# Nanobody design against a Spo0A C-terminal domain protein

A helical surface that mixes greasy and charged side chains poses a chemical problem: a binder has to cover the former without stranding the latter away from water. Here that surface belongs to a sporulation initiation factor Spo0A C-terminal domain-containing protein from Eubacteriales, and the binder is a nanobody. Every structure is modelled, and every effect reflects a computed assessment of the interface, not a measurement.

Target sequence: MDAEQLLRHLGATGRLVGFQYAAYMIDRVVREPNDIQLITKRLYPETARRFHTSASAVERAVRTLVRVIWQKEDHSFFNEVVGVPLTHSPSVSDFIDMSAAFLRRLNAQENTDESAYPSK

Starting nanobody: QVQLVESGGGLVQAGASLRLSCAASGSGVNYGVTRVGWYRQAPGKQRELVAAINSIGDSTNYADSVKGRFTISRDRAKNMVYLQMNSLKPEDTAVYYCNFRRVTYYSTENSWGQGTQVTVSS

This is the structural model for those sequences.
């Protein structure tokens, strides 16, 4: 599973400007987890360069995307990604970090399924 | 913690049908369940995947040996998972286990039932 498939499952659509920005940043943090600690210095500016916009526009567009996902009546899947009910919409940083960590674990489990299970 | 109880196993003749049921309960049954499946283990063999449903992407997977004969289904409202087994063969003889996989951003958990014996005689 990649970031676009996850975002669509969470109820986002490609017509939201932040969809492409979030997908790029999530996939990047899947490969390089430490980039989340440099979101302002590195991740936002590099995303902005990639999509010909500003770092502040990237953050704002993804914040809007997160709000759209949070406002869906059925945000139970978003809570399932986190593993506990959320009482507040996550920050952009937390959203990217949680989504990337979820995808890393999910994809690692798919590789394990190709192996024999313990005979216990 | 998710608790799983399988039922519906038994002794049948080749060509018969059985339907296995898996009742899921407990804390976590509604959170992070990304895959539900049926596995089987024959004596002296490794446990193998029979059928699975992935909740993200709405996909199903079947072992090649059961394709066209077995059908997995899930009733999310009742927390039930089913395996319809048609045209049973002696090679299907095994203990069948239900599995719930929970994946979240911070953990991975697999829950297993005690299993139900399916024996297919010629």
């Amino acid at each position: 599973m990649d970031a676009e498939q996850l975002l669509r499952h969470l109820g986002a659509t490609g017509r939201l400007v932040g969809f492409q920005y979030a997908a790029y940043m999530i996939d990047r943090v899947v490969r390089e987890p430490n980039d989340i600690q440099l979101i302002t210095k590195r991740l936002y500016p590099e995303t902005a360069r990639r999509f010909h916009t500003s770092a502040s526009a990237v953050e704002r567009a993804v914040r809007t995307l997160v709000r759209v996902i949070w406002q869906k009546e059925d945000h139970s899947f978003f809570n399932e990604v986190v593993g506990v009910p959320l009482t507040h919409s996550p920050s952009v940083s937390d959203f990217i970090d949680m989504s990337a960590a979820f995808l890393r674990r999910l994809n690692a489990q798919e590789n394990t399924d190709e192996s024999a299970y313990p005979s216990k | 913690q998710v608790q799983l109880v399988e039922s519906g196993g038994g002794l049948v003749q080749a060509g018969a049908s059985l339907r296995l049921s898996c009742a899921a309960s407990g804390s976590g049954v509604n959170y992070g369940v990304t895959r539900v499946g049926w596995y089987r283990q024959a004596p002296g063999k490794q446990r193998e995947l029979v059928a699975a449903i992935n909740s993200i992407g709405d996909s199903t997977n079947y072992a090649d040996s059961v394709k066209g004969r077995f059908t997995i289904s899930r009733d999310r409202a009742k927390n039930m998972v089913y395996l319809q087994m048609n045209s049973l063969k002696p090679e299907d003889t095994a203990v069948y286990y239900c599995n719930f996989r929970r994946v979240t951003y911070y953990s991975t958990e697999n829950s297993w039932g005690q299993g139900t014996q399916v024996t297919v005689s010629s």

Numbering is sequential along each chain and follows no antibody scheme. Each mutant is compared with the template, the best design up to that point.

## 1. N110Q

N110Q is predicted to bind worse. The binder's Asn110, in CDR3, only grazes target Gln109, yet lengthening its amide side chain leaves the complex without a reliable pose. So faint a contact does not explain the loss.

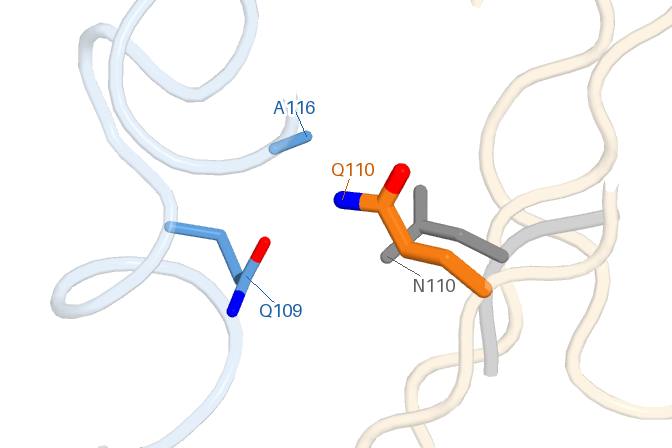
N110Q near target Gln109 and Ala116, with the old side chain gray, the new one orange and target residues blue. Only one of the repeated predictions is pictured each time, with dashes for its possible hydrogen bonds; the text follows the consensus of the predictions, so the two can differ.

## 2. T104H

Computed binding drops sharply with T104H. In the template, CDR3 Thr104 rests against target Val82 and Gly83, whereas the mutant cannot be placed with confidence. An imidazole ring may be too bulky for a spot so near the target's backbone.

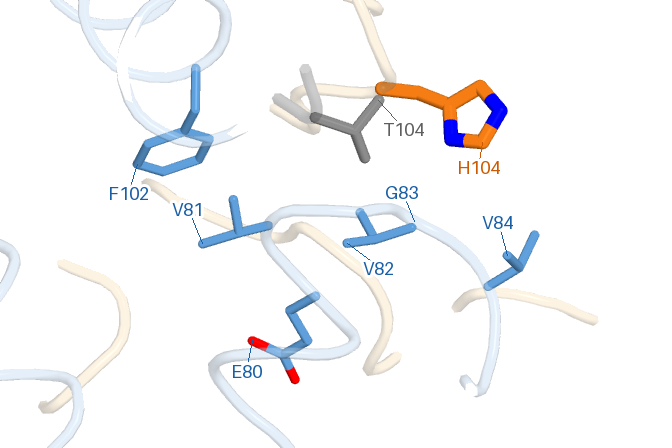
T104H laid onto the earlier pose, beside target Val81, Val82 and Gly83.

## 3. T108D

T108D is strongly disfavored by the calculation. CDR3 Thr108 lies against target Gln109, and no dependable pose remains once it becomes aspartate. A carboxylate is costly to remove from water, so it may be a poor substitute for a neutral packing group.

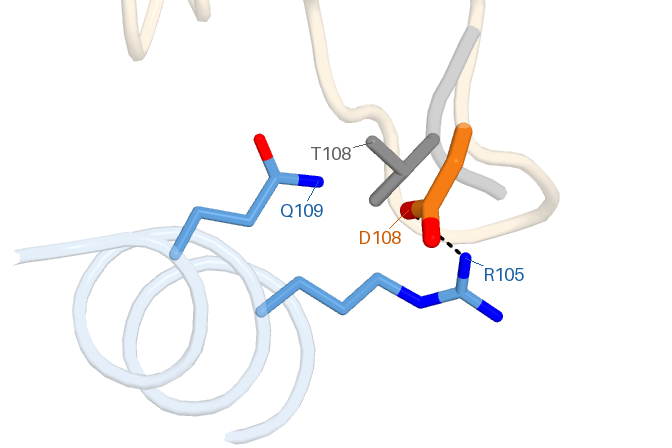
T108D with target Arg105 and Gln109.

## 4. G57K

With G57K, predicted binding is improved. Gly57 in CDR2 merely brushes target Met1 and His9, while the lysine forms a salt bridge with target Glu110. The binder's Arg76 also gains one with target Glu80. Pairing these acids with positive charges plausibly accounts for the gain, and G57K joins the template.

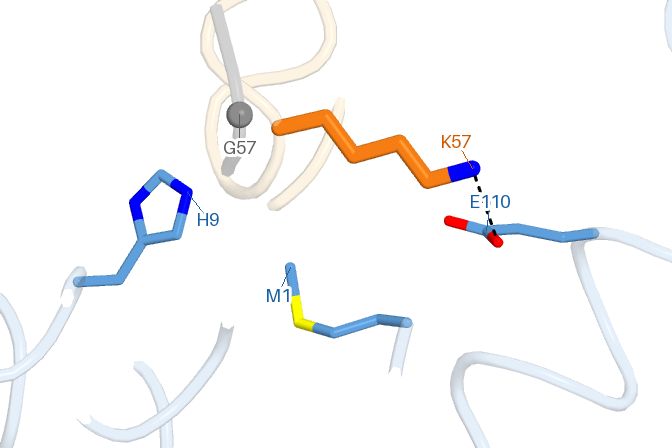
G57K with target Met1, His9 and Glu110.

## 5. T34D + T104V + S107N

The combination T34D + T104V + S107N is predicted to bind far worse. Beforehand, CDR1 Thr34 touches target Phe102, CDR3 Thr104 meets Val82 and Gly83, and CDR3 Ser107 skims Arg105. The mutant has no trustworthy pose. Placing a charge beside the phenyl ring could be costly, but the three effects cannot be separated.

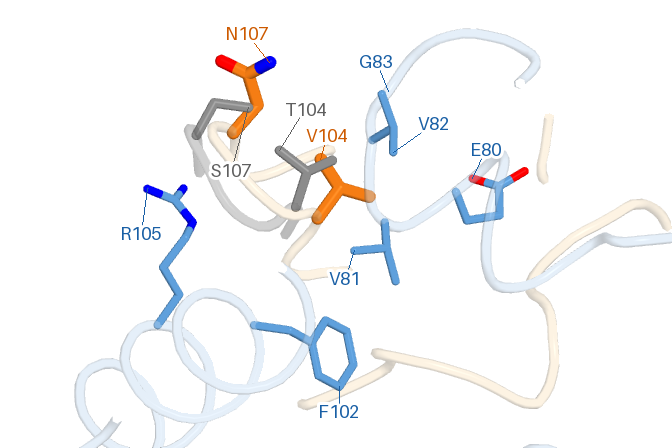
T104V and S107N with target Val82, Gly83, Phe102 and Arg105.

## 6. Y31S + R101N + T108G

Y31S + R101N + T108G greatly reduces predicted binding. In the template, CDR1 Tyr31 covers target Asn79, Gly83 and Pro85, while Arg101 and Thr108 of CDR3 both lean on target Gln109. All three replacements are smaller, and the model no longer settles on a pose. Lost packing is a reasonable explanation, though no single edit can be blamed.

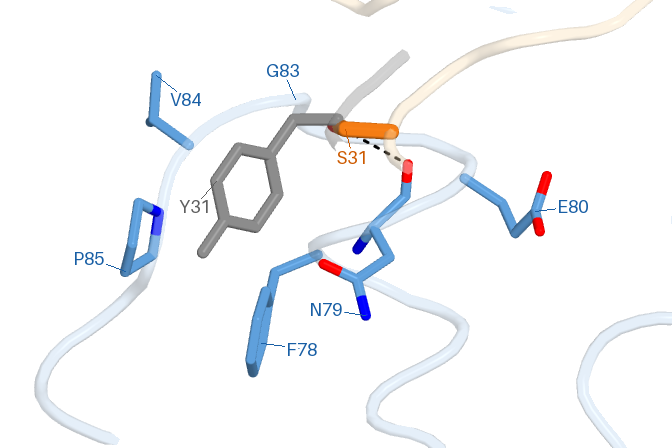
Y31S with target Asn79, Gly83 and Pro85.

## 7. T108D

T108D, now in the template carrying Lys57, is predicted to be deleterious. This time there is a pose to inspect: the aspartate gives up threonine's contact with target Gln109 and scarcely reaches Arg105. The binder's Tyr105 loses its packing against target Phe102, and its Tyr106 loses a backbone hydrogen bond to Arg105. New hydrogen bonds to target Glu80, Asp97 and Arg105 from other residues apparently do not compensate.

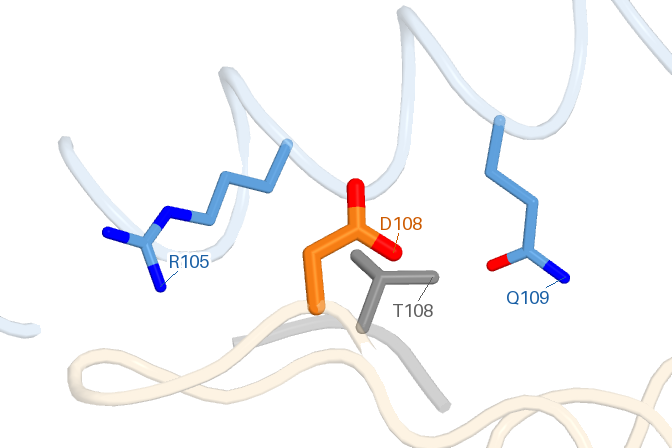
T108D in the Lys57 template, with target Arg105 and Gln109.

## 8. T108E

Computed binding goes down with T108E. The longer acid hydrogen-bonds to target Gln109, where threonine only packed, and binder Tyr106 gains contact with target Val82. However, binder Ile56 leaves target Phe77 and binder Tyr105 leaves Phe102. Neither acid at position 108 forms a salt bridge, which suggests that the charge disturbs the interface without finding an adequate partner.

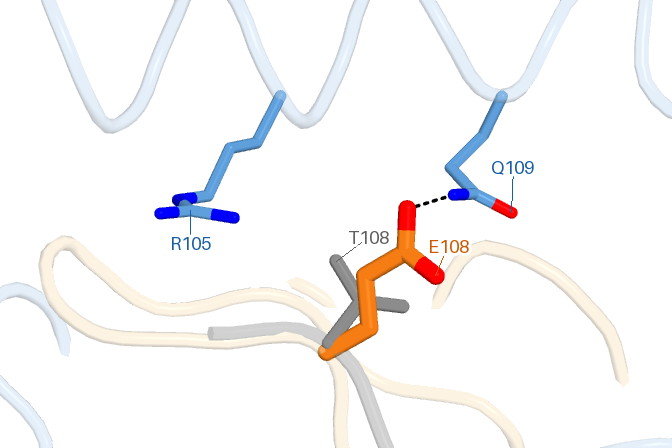
T108E with target Arg105 and Gln109.

## 9. Y105T

Y105T is favored by the calculation. CDR3 Tyr105 contacts target Val82, Met98, Ala101 and Phe102, and its backbone hydrogen-bonds to Val81 and Arg105. Threonine keeps both bonds and the packing against Val82 and Met98. It gives up Ala101 and Phe102 but adds a hydrogen bond to the backbone of Met98.

The pose also shifts, moving binder Tyr31 from target Asn79, Gly83 and Pro85 to Met1, Leu6 and His9. A small side chain with a hydroxyl close to its backbone may let the loop seat more comfortably. Y105T is carried forward.

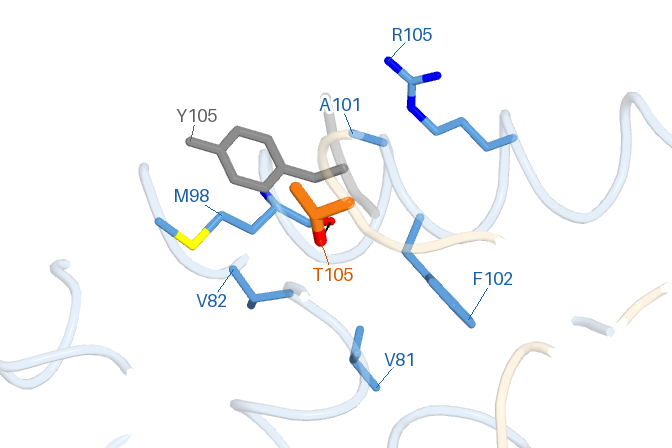
Y105T with target Val81, Val82, Met98, Ala101, Phe102 and Arg105.

## 10. N110S

Predicted binding is essentially unchanged by N110S. In the current pose, binder Asn110 touches target Pro118 and hydrogen-bonds to the backbone of Ser119. Serine makes no persistent contact, and framework Tyr39 and Trp112 also let go of target Tyr117. These contacts with the target's tail therefore seem to contribute little. The template keeps Asn110.

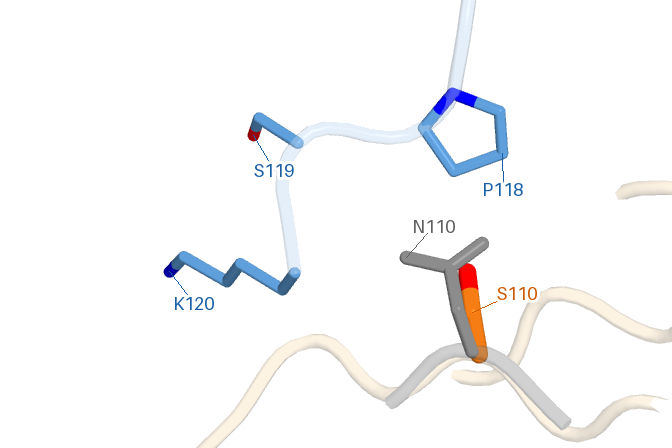
N110S with target Pro118, Ser119 and Lys120.

## 11. Y106W

The Y106W mutant is predicted to bind worse. Tryptophan retains the backbone hydrogen bond from this CDR3 position to target Arg105 but loses tyrosine's contact with Val82. The pose shifts, returning binder Tyr31 from target Met1, Leu6 and His9 to Asn79, Gly83 and Pro85. The larger indole may not fit the template's arrangement.

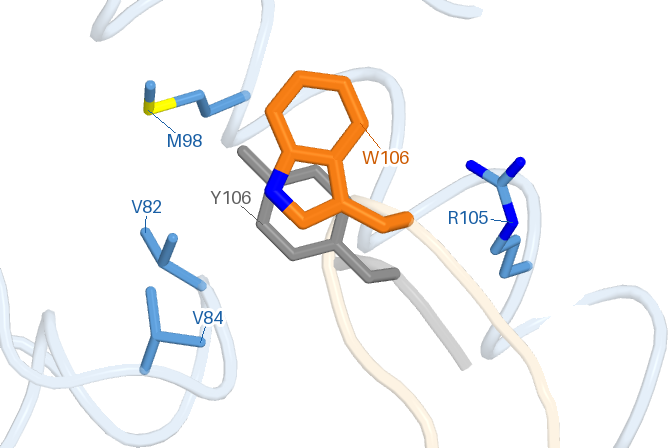
Y106W with target Val82, Val84, Met98 and Arg105.

## 12. Y31W

Y31W lowers computed binding. The template's Tyr31 nestles among target Met1, Leu6, His9, Val81 and Phe102, whereas tryptophan makes only a glancing contact with Glu80. Binder Lys57 also loses its packing against target Glu110, and binder Arg101 its salt bridge with Glu114. The largely hydrophobic hollow probably cannot accommodate the fused rings.

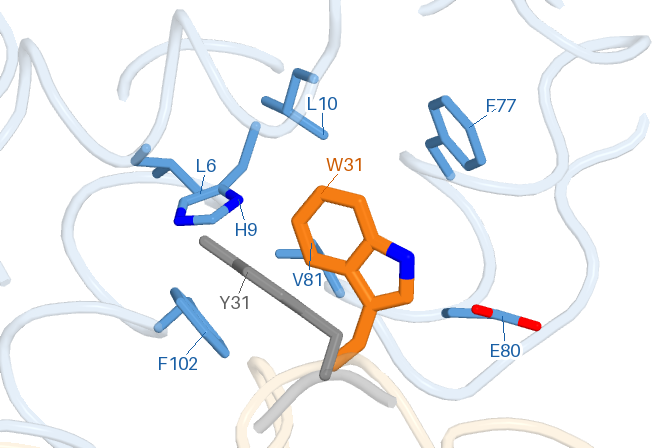
Y31W with target Leu6, His9, Glu80, Val81 and Phe102.

## 13. Y31K + R102S + T105I

Together, Y31K + R102S + T105I are predicted to be deleterious. Lys31 abandons the hollow that tyrosine filled and hardly meets target Glu80. In CDR3, Ser102 loses arginine's hydrogen bond to the Glu80 backbone. Ile105 adds packing against target Ala101 and Phe102, but lacks threonine's hydrogen bonds to Met98 and Arg105.

The pose shifts, and binder Arg35 trades its salt bridge with target Glu114 for one with Asp113. Both the vacated hollow and the missing hydrogen bonds could matter, and their shares are unresolved.

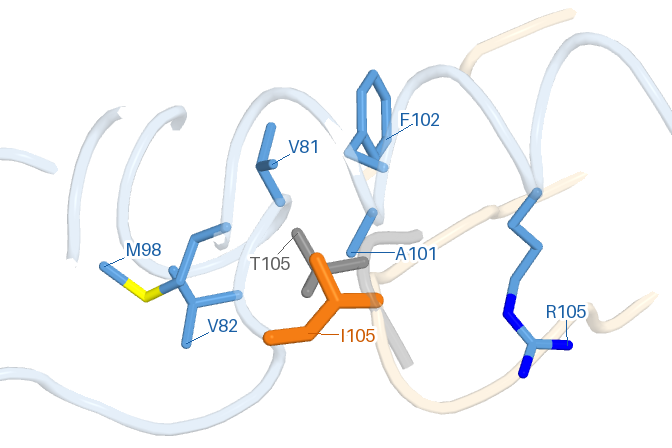
T105I with target Val81, Val82, Met98, Ala101, Phe102 and Arg105.

## 14. S27L + Y31I + V103A

Computed binding goes up with S27L + Y31I + V103A. In CDR1, Leu27 lies against target Glu80, where serine had no lasting contact. Ile31 keeps tyrosine's contacts with target Met1, His9, Val81 and Phe102, dropping Leu6 and adding Glu80. In CDR3, Ala103 still touches target Arg105 and Leu106 but no longer reaches Phe102 or Gln109 as valine did. Binder Ile56 also loses contact with Leu106.

Closer hydrophobic packing by CDR1 may outweigh these losses, but the credit belongs to the three edits jointly. All three enter the template.

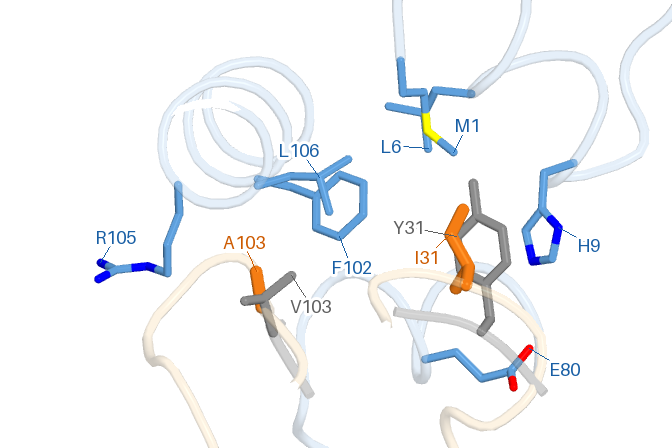
Y31I and V103A with target Met1, His9, Glu80, Phe102, Arg105 and Leu106.

## 15. G28T

G28T is predicted to bind much worse. The backbone of CDR1 Gly28 hydrogen-bonds to target Glu80, while threonine makes no steady contact. Binder Ile31 also leaves Glu80, and binder Leu49 and Asn54 lose packing against target Ser115 and Glu114, respectively. Binder Thr105 regains a backbone hydrogen bond to target Arg105. Glycine may permit a loop shape that a β-branched residue resists.

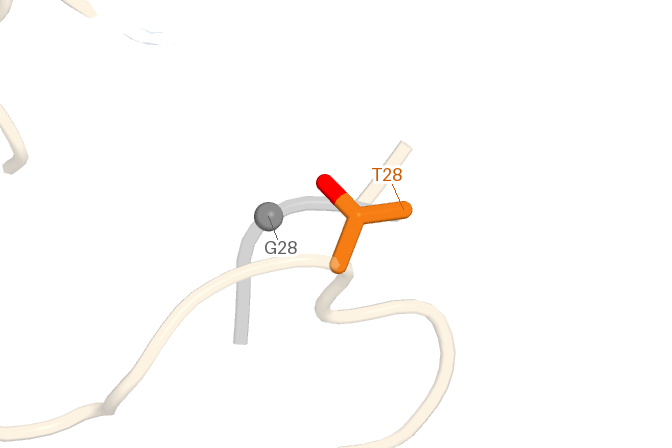
G28T with the old binder laid onto the new pose, where no target residue is close enough to be drawn.

## 16. N30R

N30R is predicted to be roughly neutral. CDR1 Asn30 is only marginally in touch with target His9 and Glu80. Arginine forms salt bridges with Glu73 and Glu80, hydrogen-bonds to Ser76 and packs against Phe77, while binder Ile31 loses target Met1. The many new contacts do not explain the flat result, although desolvating and ordering an arginine could cancel their benefit. The template keeps Asn30.

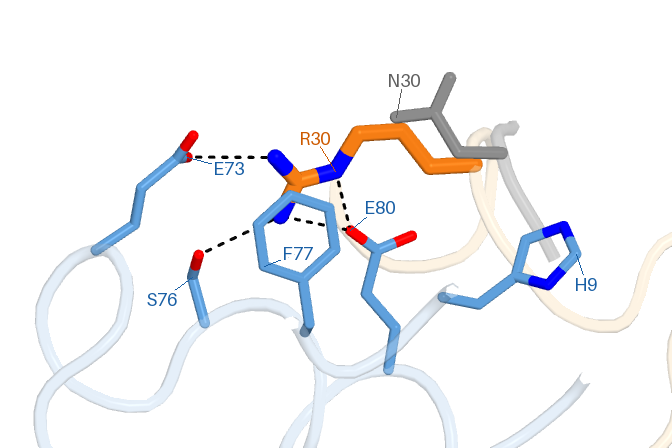
N30R with target His9, Glu73, Ser76, Phe77 and Glu80.

## The resulting design

The best design carries S27L + Y31I + G57K + V103A + Y105T. It has a confidently modelled interface and is predicted to bind far better than the starting nanobody.

Final nanobody: QVQLVESGGGLVQAGASLRLSCAASGLGVNIGVTRVGWYRQAPGKQRELVAAINSIKDSTNYADSVKGRFTISRDRAKNMVYLQMNSLKPEDTAVYYCNFRRATTYSTENSWGQGTQVTVSS

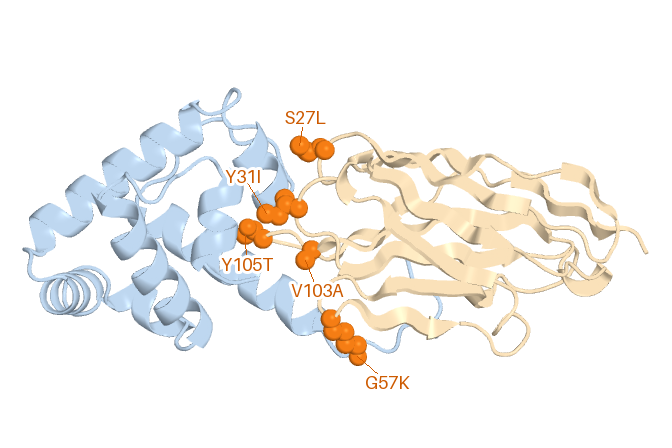
The final complex, with the target pale blue, the binder pale orange and side chains that differ from the start as orange spheres.

## What this target wants

The predictions favor a CDR3 that lies close along target Val81, Val82, Met98 and Arg105, held largely by hydrogen bonds involving backbone atoms. Threonine suits binder positions 104 and 105, with a neutral threonine at 108 and tyrosine at 106.

In CDR1, they favor glycine at 28 next to target Glu80, and a moderately sized hydrophobic residue at 31 against target His9, Val81 and Phe102. Isoleucine there is supported only in combination with Leu27 and Ala103. Positive side chains complement the target's acidic end, with binder Lys57 beside Glu110 and binder Arg35 and Arg101 paired with Glu114.

The calculation disfavors tryptophan at binder positions 31 and 106, histidine at 104, threonine at 28 and acids at 108. Extra salt bridges from position 30 bring no clear predicted gain, and contacts with the target's last few residues appear dispensable.